The target was a DUF7793 domain-containing protein from a Flavobacteriales bacterium: MAPGETIEVRLAVLQLRADGIVEIRFKPGLTTDVAGVQEVVTARRRICGSGPRRVMVVLAPDVDFELGTTTTDTAPMVADRTVAEATVATTALNEKLARMYYDYIRHPFPTSVHTSEAEAVAWLLQQT

The starting binder was a 122-residue nanobody: QVQLQESGGGLVQAGGSLRLSCAASGNISTIKSTGWYRQAPGKEREFVAGIYALDITDYADSVKGRFTISRDNAKNTVYLQMNSLKPEDTAVYYCAVSRRRWSLLPETIAYWGQGTQVTVSS

In silico complex, binder last:
């Protein structure tokens, strides 16, 4: 995919940034379910293309999800496409939820939680 | 379709404690999270504490370690235990409920309580 191209699915808009980071921006007002997550994973694999990418996941401030989605391990489906993954959580609750998720679902690539997009980008660009 | 009854407010000396209650009735199956906001005179309403799915809790920095939110599902009641109260805790405290499991942002609040006054004297 060329830089600046986007893929929109029900839950999120994915974009390949000029710096090579794949941005996955979740939409507000929606409830995340397993089918929606699988759709995001499929789009993520497509936008990453043949090379592994640094991935930034931006949560909506009002994030909501069905309880089954926190136990679904999608990491194996994206591991060969991912250098590192950062989650941006702009509320204290979202930060707590994101850290709990990464503690529960072990990832075969570095992960981190940040409270700003700038911090997430800086961290991602240091990953090799 | 949901009624919220707050209680437990009042006048207390600095360093004291109060416990607020928010009892919910009506179509309560739609309520997924509950919390407390407060509004001091001349200030905007601010988040205080919330209890979410799986009894996950969150607190404003200004009250961490002093306030504890809890839930009694048998009574459909949420409590706010307020210890080590300070004059700056003086405010009207509002119970707030959301249909979202993980959000108590103002725009996601389905019902607000009428408010209960907490006054902390120095």
């Amino acid at each position: 995919m060329a830089p600046g191209e986007t893929i929109e699915v029900r839950l999120a808009v994915l974009q390949l940034r000029a710096d090579g980071i794949v941005e996955i921006r979740f939409k507000p007002g929606l409830t995340t379910d397993v089918a929606g997550v699988q759709e995001v994973v499929t789009a993520r694999r497509r936008i990453c293309g043949s090379g592994p990418r640094r991935v930034m996941v931006v949560l909506a401030p009002d994030v909501d999800f069905e309880l089954g989605t926190t136990t679904t391990d999608t990491a194996p489906m994206v591991a060969d496409r991912t250098v590192a993954e950062a989650t941006v959580a702009t509320t204290a609750l979202n930060e707590k939820l994101a850290r709990m998720y990464y503690d529960y679902i072990r990832h075969p690539f570095p992960t981190s939680v940040h409270t700003s997009e700038a911090e997430a980008v800086a961290w991602l660009l240091q990953q090799t | 379709q949901v009624q919220l009854q707050e209680s437990g407010g009042g006048l207390v000396q600095a360093g004291g404690s109060l416990r607020l209650s928010c009892a919910a009735s009506g179509n309560i199956s739609t309520i997924k999270s509950t919390g407390w906001y407060r509004q001091a005179p001349g200030k905007e309403r601010e988040f205080v504490a919330g209890i979410y799915a799986l009894d996950i809790t969150d607190y404003a920095d200004s009250v961490k370690g002093r306030f504890t939110i809890s839930r009694d599902n048998a009574k459909n009641t949420v409590y706010l235990q307020m210890n080590s109260l300070k004059p700056e805790d003086t405010a009207v405290y509002y119970c707030a409920v959301s249909r979202r499991r993980w959000s108590l942002l103002p725009e996601t609040i389905a019902y607000w309580g009428q408010g209960t006054q907490v006054t902390v004297s120095s």

The site combined target loops, around G29 and from P61 to E66, with helical surface bearing the hydrophobic L67, L93, L97 and M100. The binder's CDR2 lay against the helices, while its CDR3 followed the acidic loop containing target D62 and D64. Numbering is sequential along each chain and follows no antibody scheme.

All structures and binding changes here were computed predictions, not measurements. Each design was made from, and compared with, the best one so far, called the template.

Given W102S, the binder was predicted to bind far worse. Binder W102 had rested against target D64, F65, L67 and L97 and hydrogen-bonded to the F65 backbone. The serine variant could not be placed reliably, plausibly because so small a side chain left that hydrophobic patch uncovered.

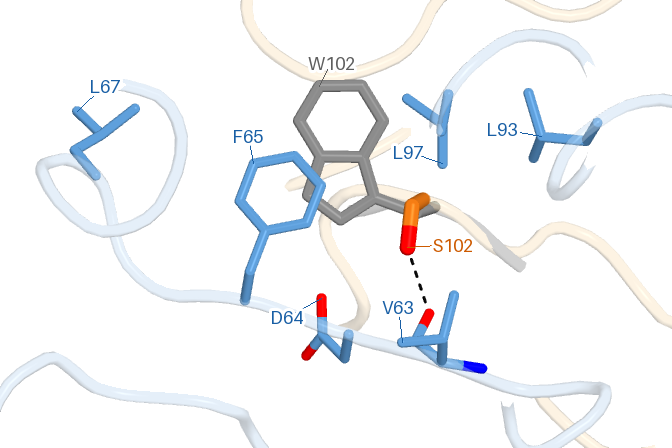
W102S beside target D64, F65, L67 and L97, with the old side chain gray, the new one orange and target residues blue. Here and below, any dashes link polar atoms that lie close in one sampled model; the text follows the consensus of the predictions, so the two can differ.

Binding was evaluated for L105Y, which hurt it badly in the prediction. Binder L105 had lain against target P61 and D62, and with tyrosine no dependable arrangement emerged. The ring may have been too bulky there.

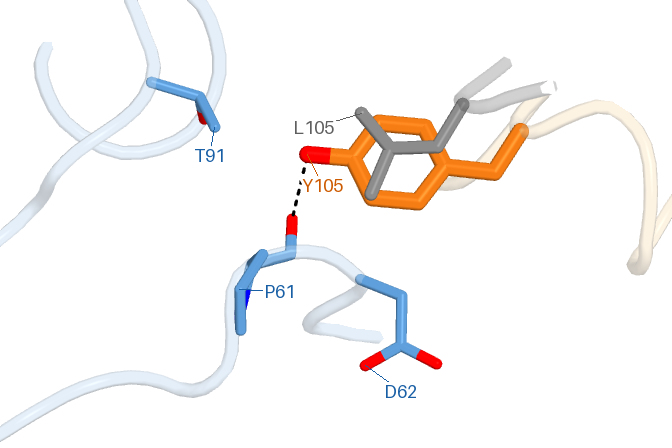
L105Y with target P61, D62 and T91.

Variant I56S+S103Y+T108Y was predicted to be strongly affinity-lowering. Binder I56 had contacted target M100, while binder S103 met target D62 and binder T108 only grazed it. The new complex was uncertain. Lost hydrophobic contact or crowding could have been responsible, but no single swap could be blamed.

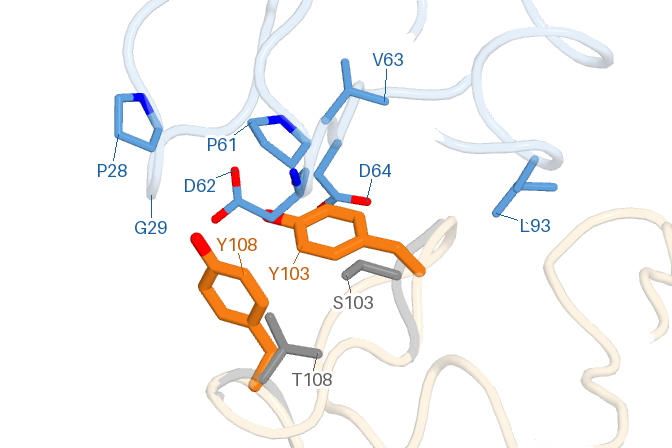
S103Y and T108Y laid onto the template's pose, near target P61, D62, V63 and D64.

The prediction for L105K: sharply affinity-reducing. A flexible, charged chain replaced the leucine against target P61 and D62, and the binder had no clear placement. The nearby acid apparently could not make up for lost nonpolar packing.

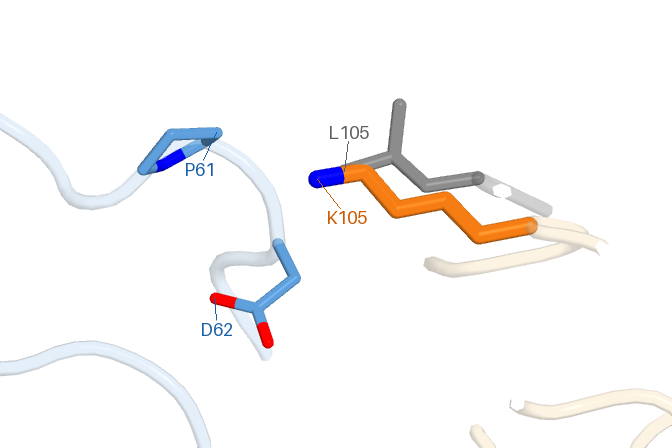
L105K with target P61 and D62.

As for L105N, it was expected to bind far worse. Asparagine is close to leucine in size but polar, and it too left the docking uncertain. This suggested that the contact with target P61 depended on hydrophobic character.

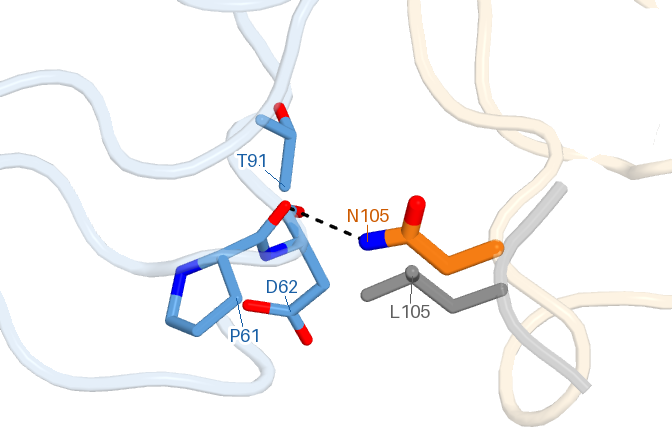
L105N near target P61, D62 and T91.

With Y52M, the binder was predicted to hold the target much less well. Binder Y52 had leaned on target L93, and methionine gave no trustworthy complex. A flexible hydrophobic chain seemed a poor substitute for the flat ring.

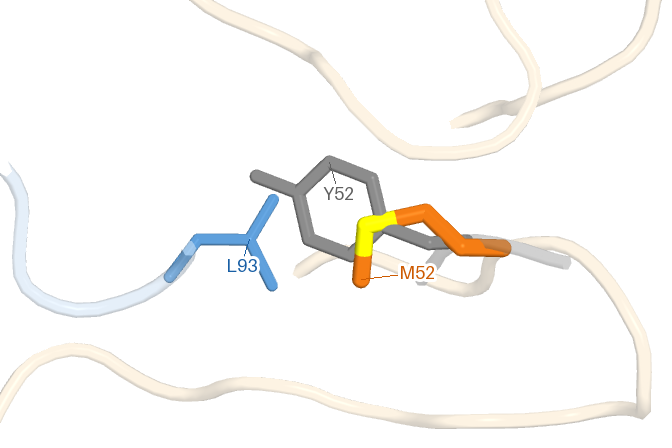
Y52M beside target L93.

Binding was modelled for L105I, and the swap hurt, though less than the earlier ones at this position. Its contacts could not be read reliably. Isoleucine keeps leucine's size and hydrophobicity but branches nearer the backbone, so shape probably also mattered against target P61 and D62.

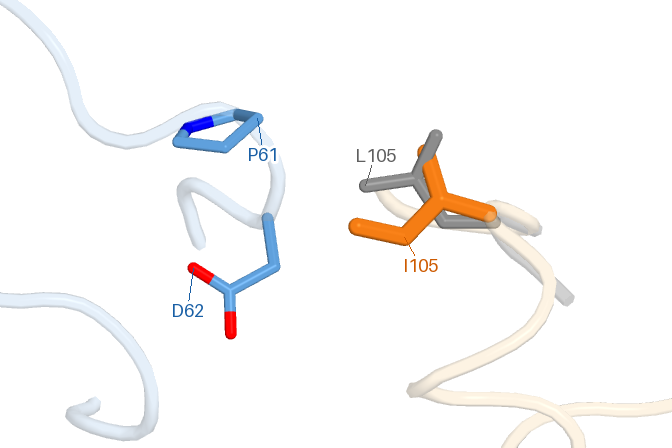
L105I with target P61 and D62.

Variant D58L was predicted to be affinity-enhancing. Binder D58 had touched target L93, and leucine kept that contact while reaching target A92, a nonpolar surface that presumably suited it better than a carboxylate. Elsewhere, binder R100 gained salt bridges to target D62 and D64 and lost its packing against target G29, so the benefit may not have been purely local. This design became the template.

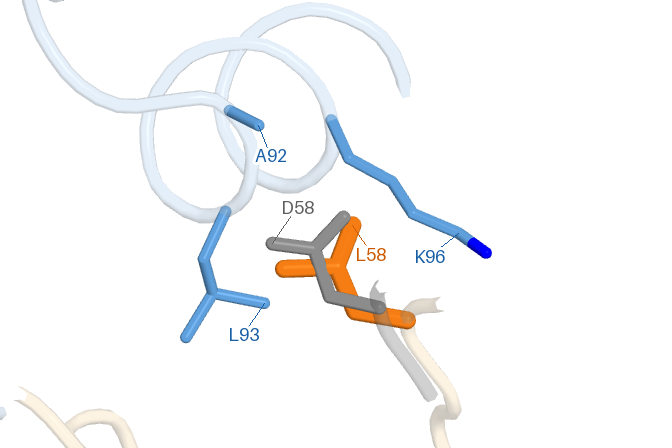
D58L with target A92, L93 and K96.

The prediction for S103T: affinity-neutral. In this template binder S103 only brushed target L93, whereas threonine settled against target D62. The extra methyl group seemed tolerated without clear benefit, and the template stayed unchanged.

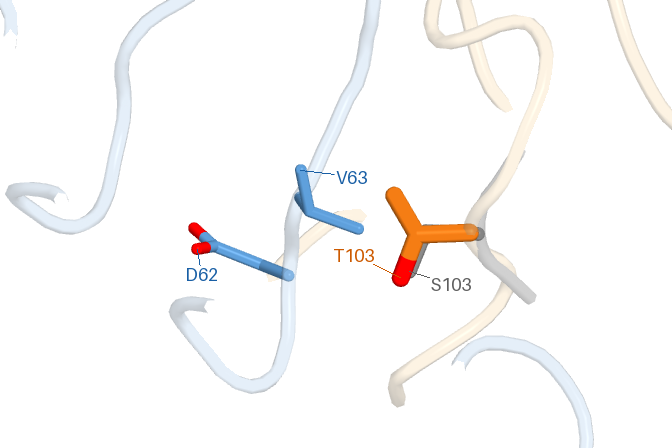
S103T beside target D62 and V63.

In the case of L105W, modelled binding was far worse. The largest side chain replaced the leucine at target P61 and D62, and no convincing complex resulted. As with tyrosine, excess bulk was a likely cause.

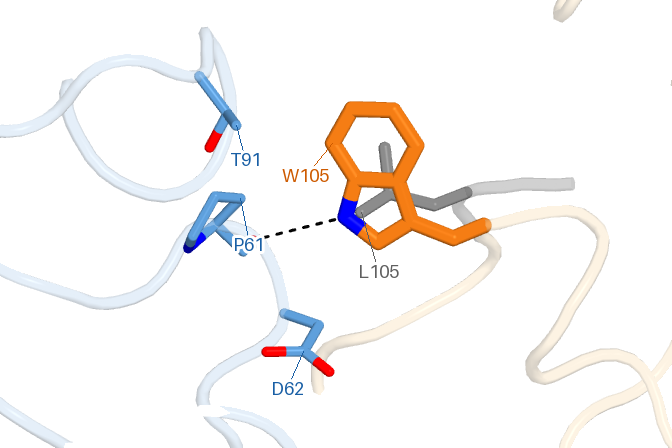
L105W near target P61, D62 and T91.

Given T34S, the binder was expected to bind about the same. Neither residue at this CDR1 position made lasting contact with the target, which probably explained the indifference. The swap was not kept.

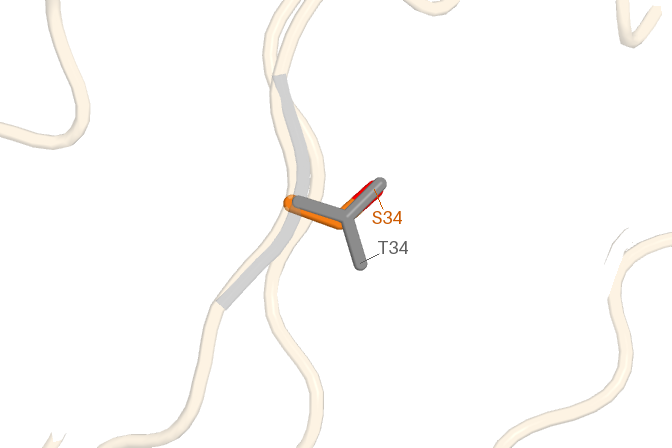
T34S, with no target residue close enough to be drawn.

Binding was computed for S103D, which hurt it greatly. Serine's light touch on target L93 gave way to an unsettled complex. Since threonine had been tolerated, repulsion between the new carboxylate and target D62 was a reasonable inference.

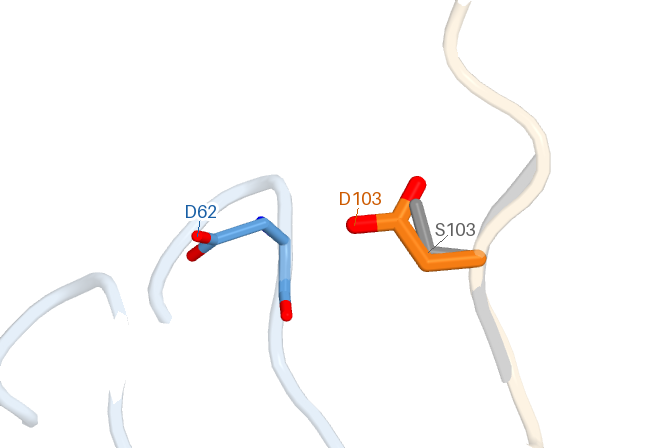
S103D laid onto the template's pose, beside target D62.

Variant R100K+S103T+E107S came out as affinity-enhancing in the prediction. Binder K100 still lay against target D64 but lacked arginine's salt bridges to target D62 and D64 and its hydrogen bond to the D62 backbone. Binder T103 met target D62, and binder position 107 had no stable contact before or after. These contacts did not explain the gain, and although S103T alone had been neutral, no swap could be given the credit. All three joined D58L in the template.

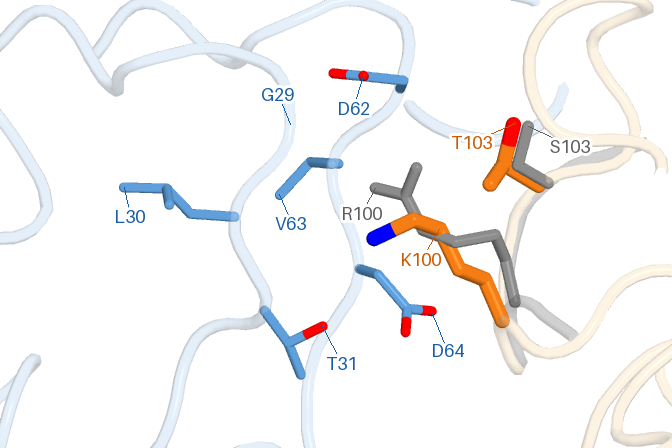
R100K and S103T with target G29, L30, D62 and D64.

The prediction for R101K: affinity-reducing. Lysine preserved the backbone hydrogen bond to target D64 but lost the contact that arginine made with target L67 in this template. Since the charge was unchanged, arginine's reach and flat end group probably made the difference.

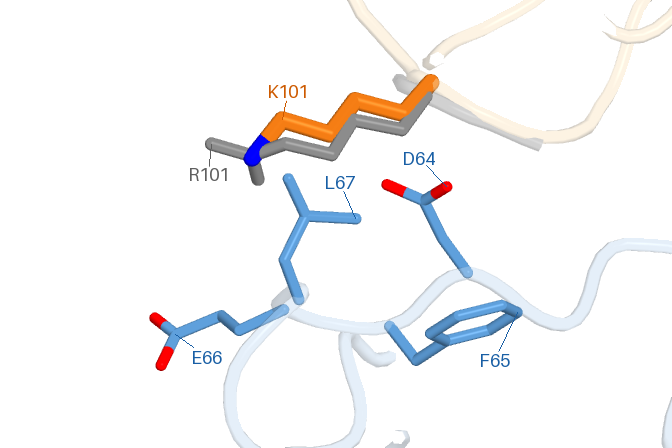
R101K with target D64, F65, E66 and L67.

As for I56Y, it was expected to bind worse. Isoleucine had rested on target M100, and tyrosine touched both that residue and target K96. The contacts alone did not account for the loss; touching more of the target need not mean fitting it better.

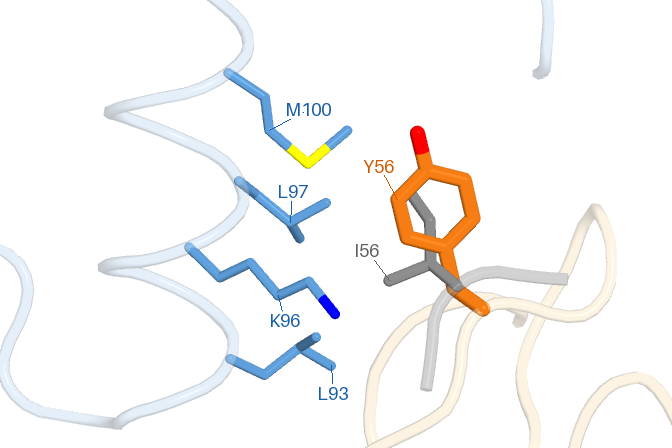
I56Y with target L93, K96, L97 and M100.

With T108V, the binder was predicted to bind less well. Threonine had only skimmed target D62, and valine made no persistent contact. The two are similar in shape, so the hydroxyl may have mattered near the acid or within CDR3, though so faint a contact was weak evidence.

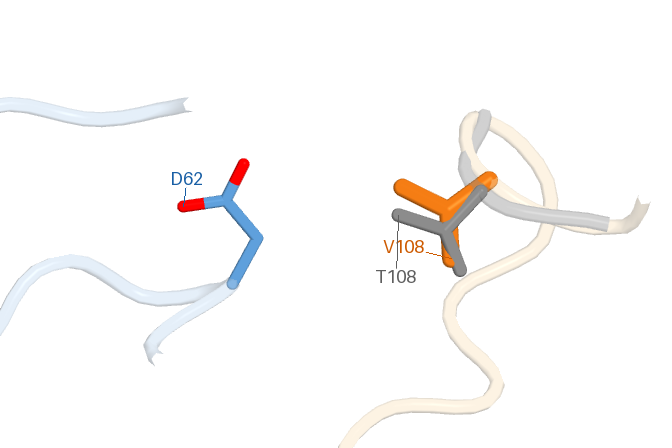
T108V beside target D62.

Binding was evaluated for W102F, which helped in the prediction. Phenylalanine kept the backbone hydrogen bond to target D64 and the packing against target F65, L67 and L97. It gave up packing on target D64 and the hydrogen bond to the target F65 backbone, but reached target T70. Taken with the serine result, this suggested that the patch favored a substantial hydrophobic group, with the smaller ring fitting better. The swap was kept.

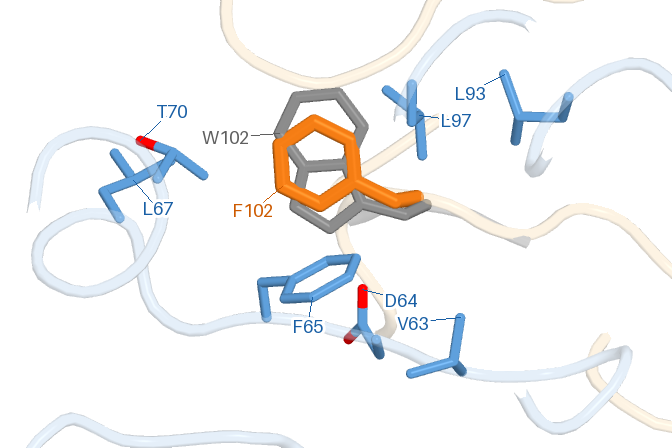
W102F with target D64, F65, L67, T70 and L97.

The best design overall was D58L+R100K+W102F+S103T+E107S. It had a confidently modelled interface and was predicted to bind far better than the starting nanobody.

Its sequence was: QVQLQESGGGLVQAGGSLRLSCAASGNISTIKSTGWYRQAPGKEREFVAGIYALDITLYADSVKGRFTISRDNAKNTVYLQMNSLKPEDTAVYYCAVSRKRFTLLPSTIAYWGQGTQVTVSS

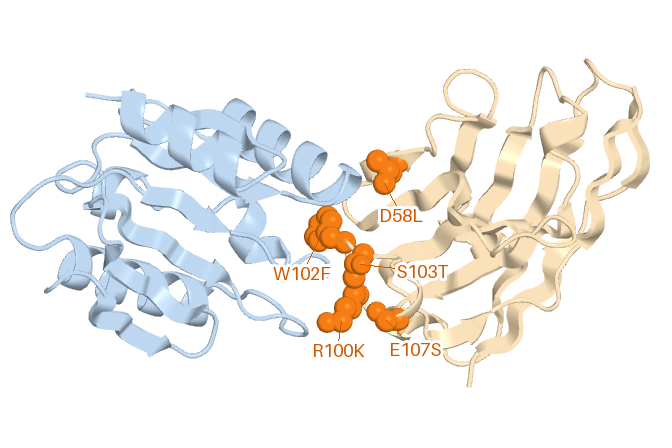
The whole final complex, with the target pale blue, the binder pale orange and side chains that differ from the start as orange spheres.

Against this target, the predictions favored hydrophobic cover for the helices. In the binder's CDR2, that meant an aromatic Y52 on target L93, leucine over aspartate at 58 against target A92 and L93, and isoleucine over tyrosine at 56 against target K96 and M100. Binder L54 on target L67 and the backbone hydrogen bond from binder T57 to target K96 persisted, though neither position was varied.

In CDR3, they favored a ring at 102, preferably phenylalanine, and leucine at 105 against target P61 and D62. The backbones of binder 101 and 102 held target D64, with arginine preferred at 101, where it reached target L67. Binder 103 suited a small, uncharged serine or threonine, and 108 did better as threonine than valine, while K100 and S107 were supported only in combination with T103. The changes to avoid most, by these predictions, were shrinking 102 to serine, trading the ring at 52 for methionine, placing an acid at 103, and putting anything bulky or polar at 105.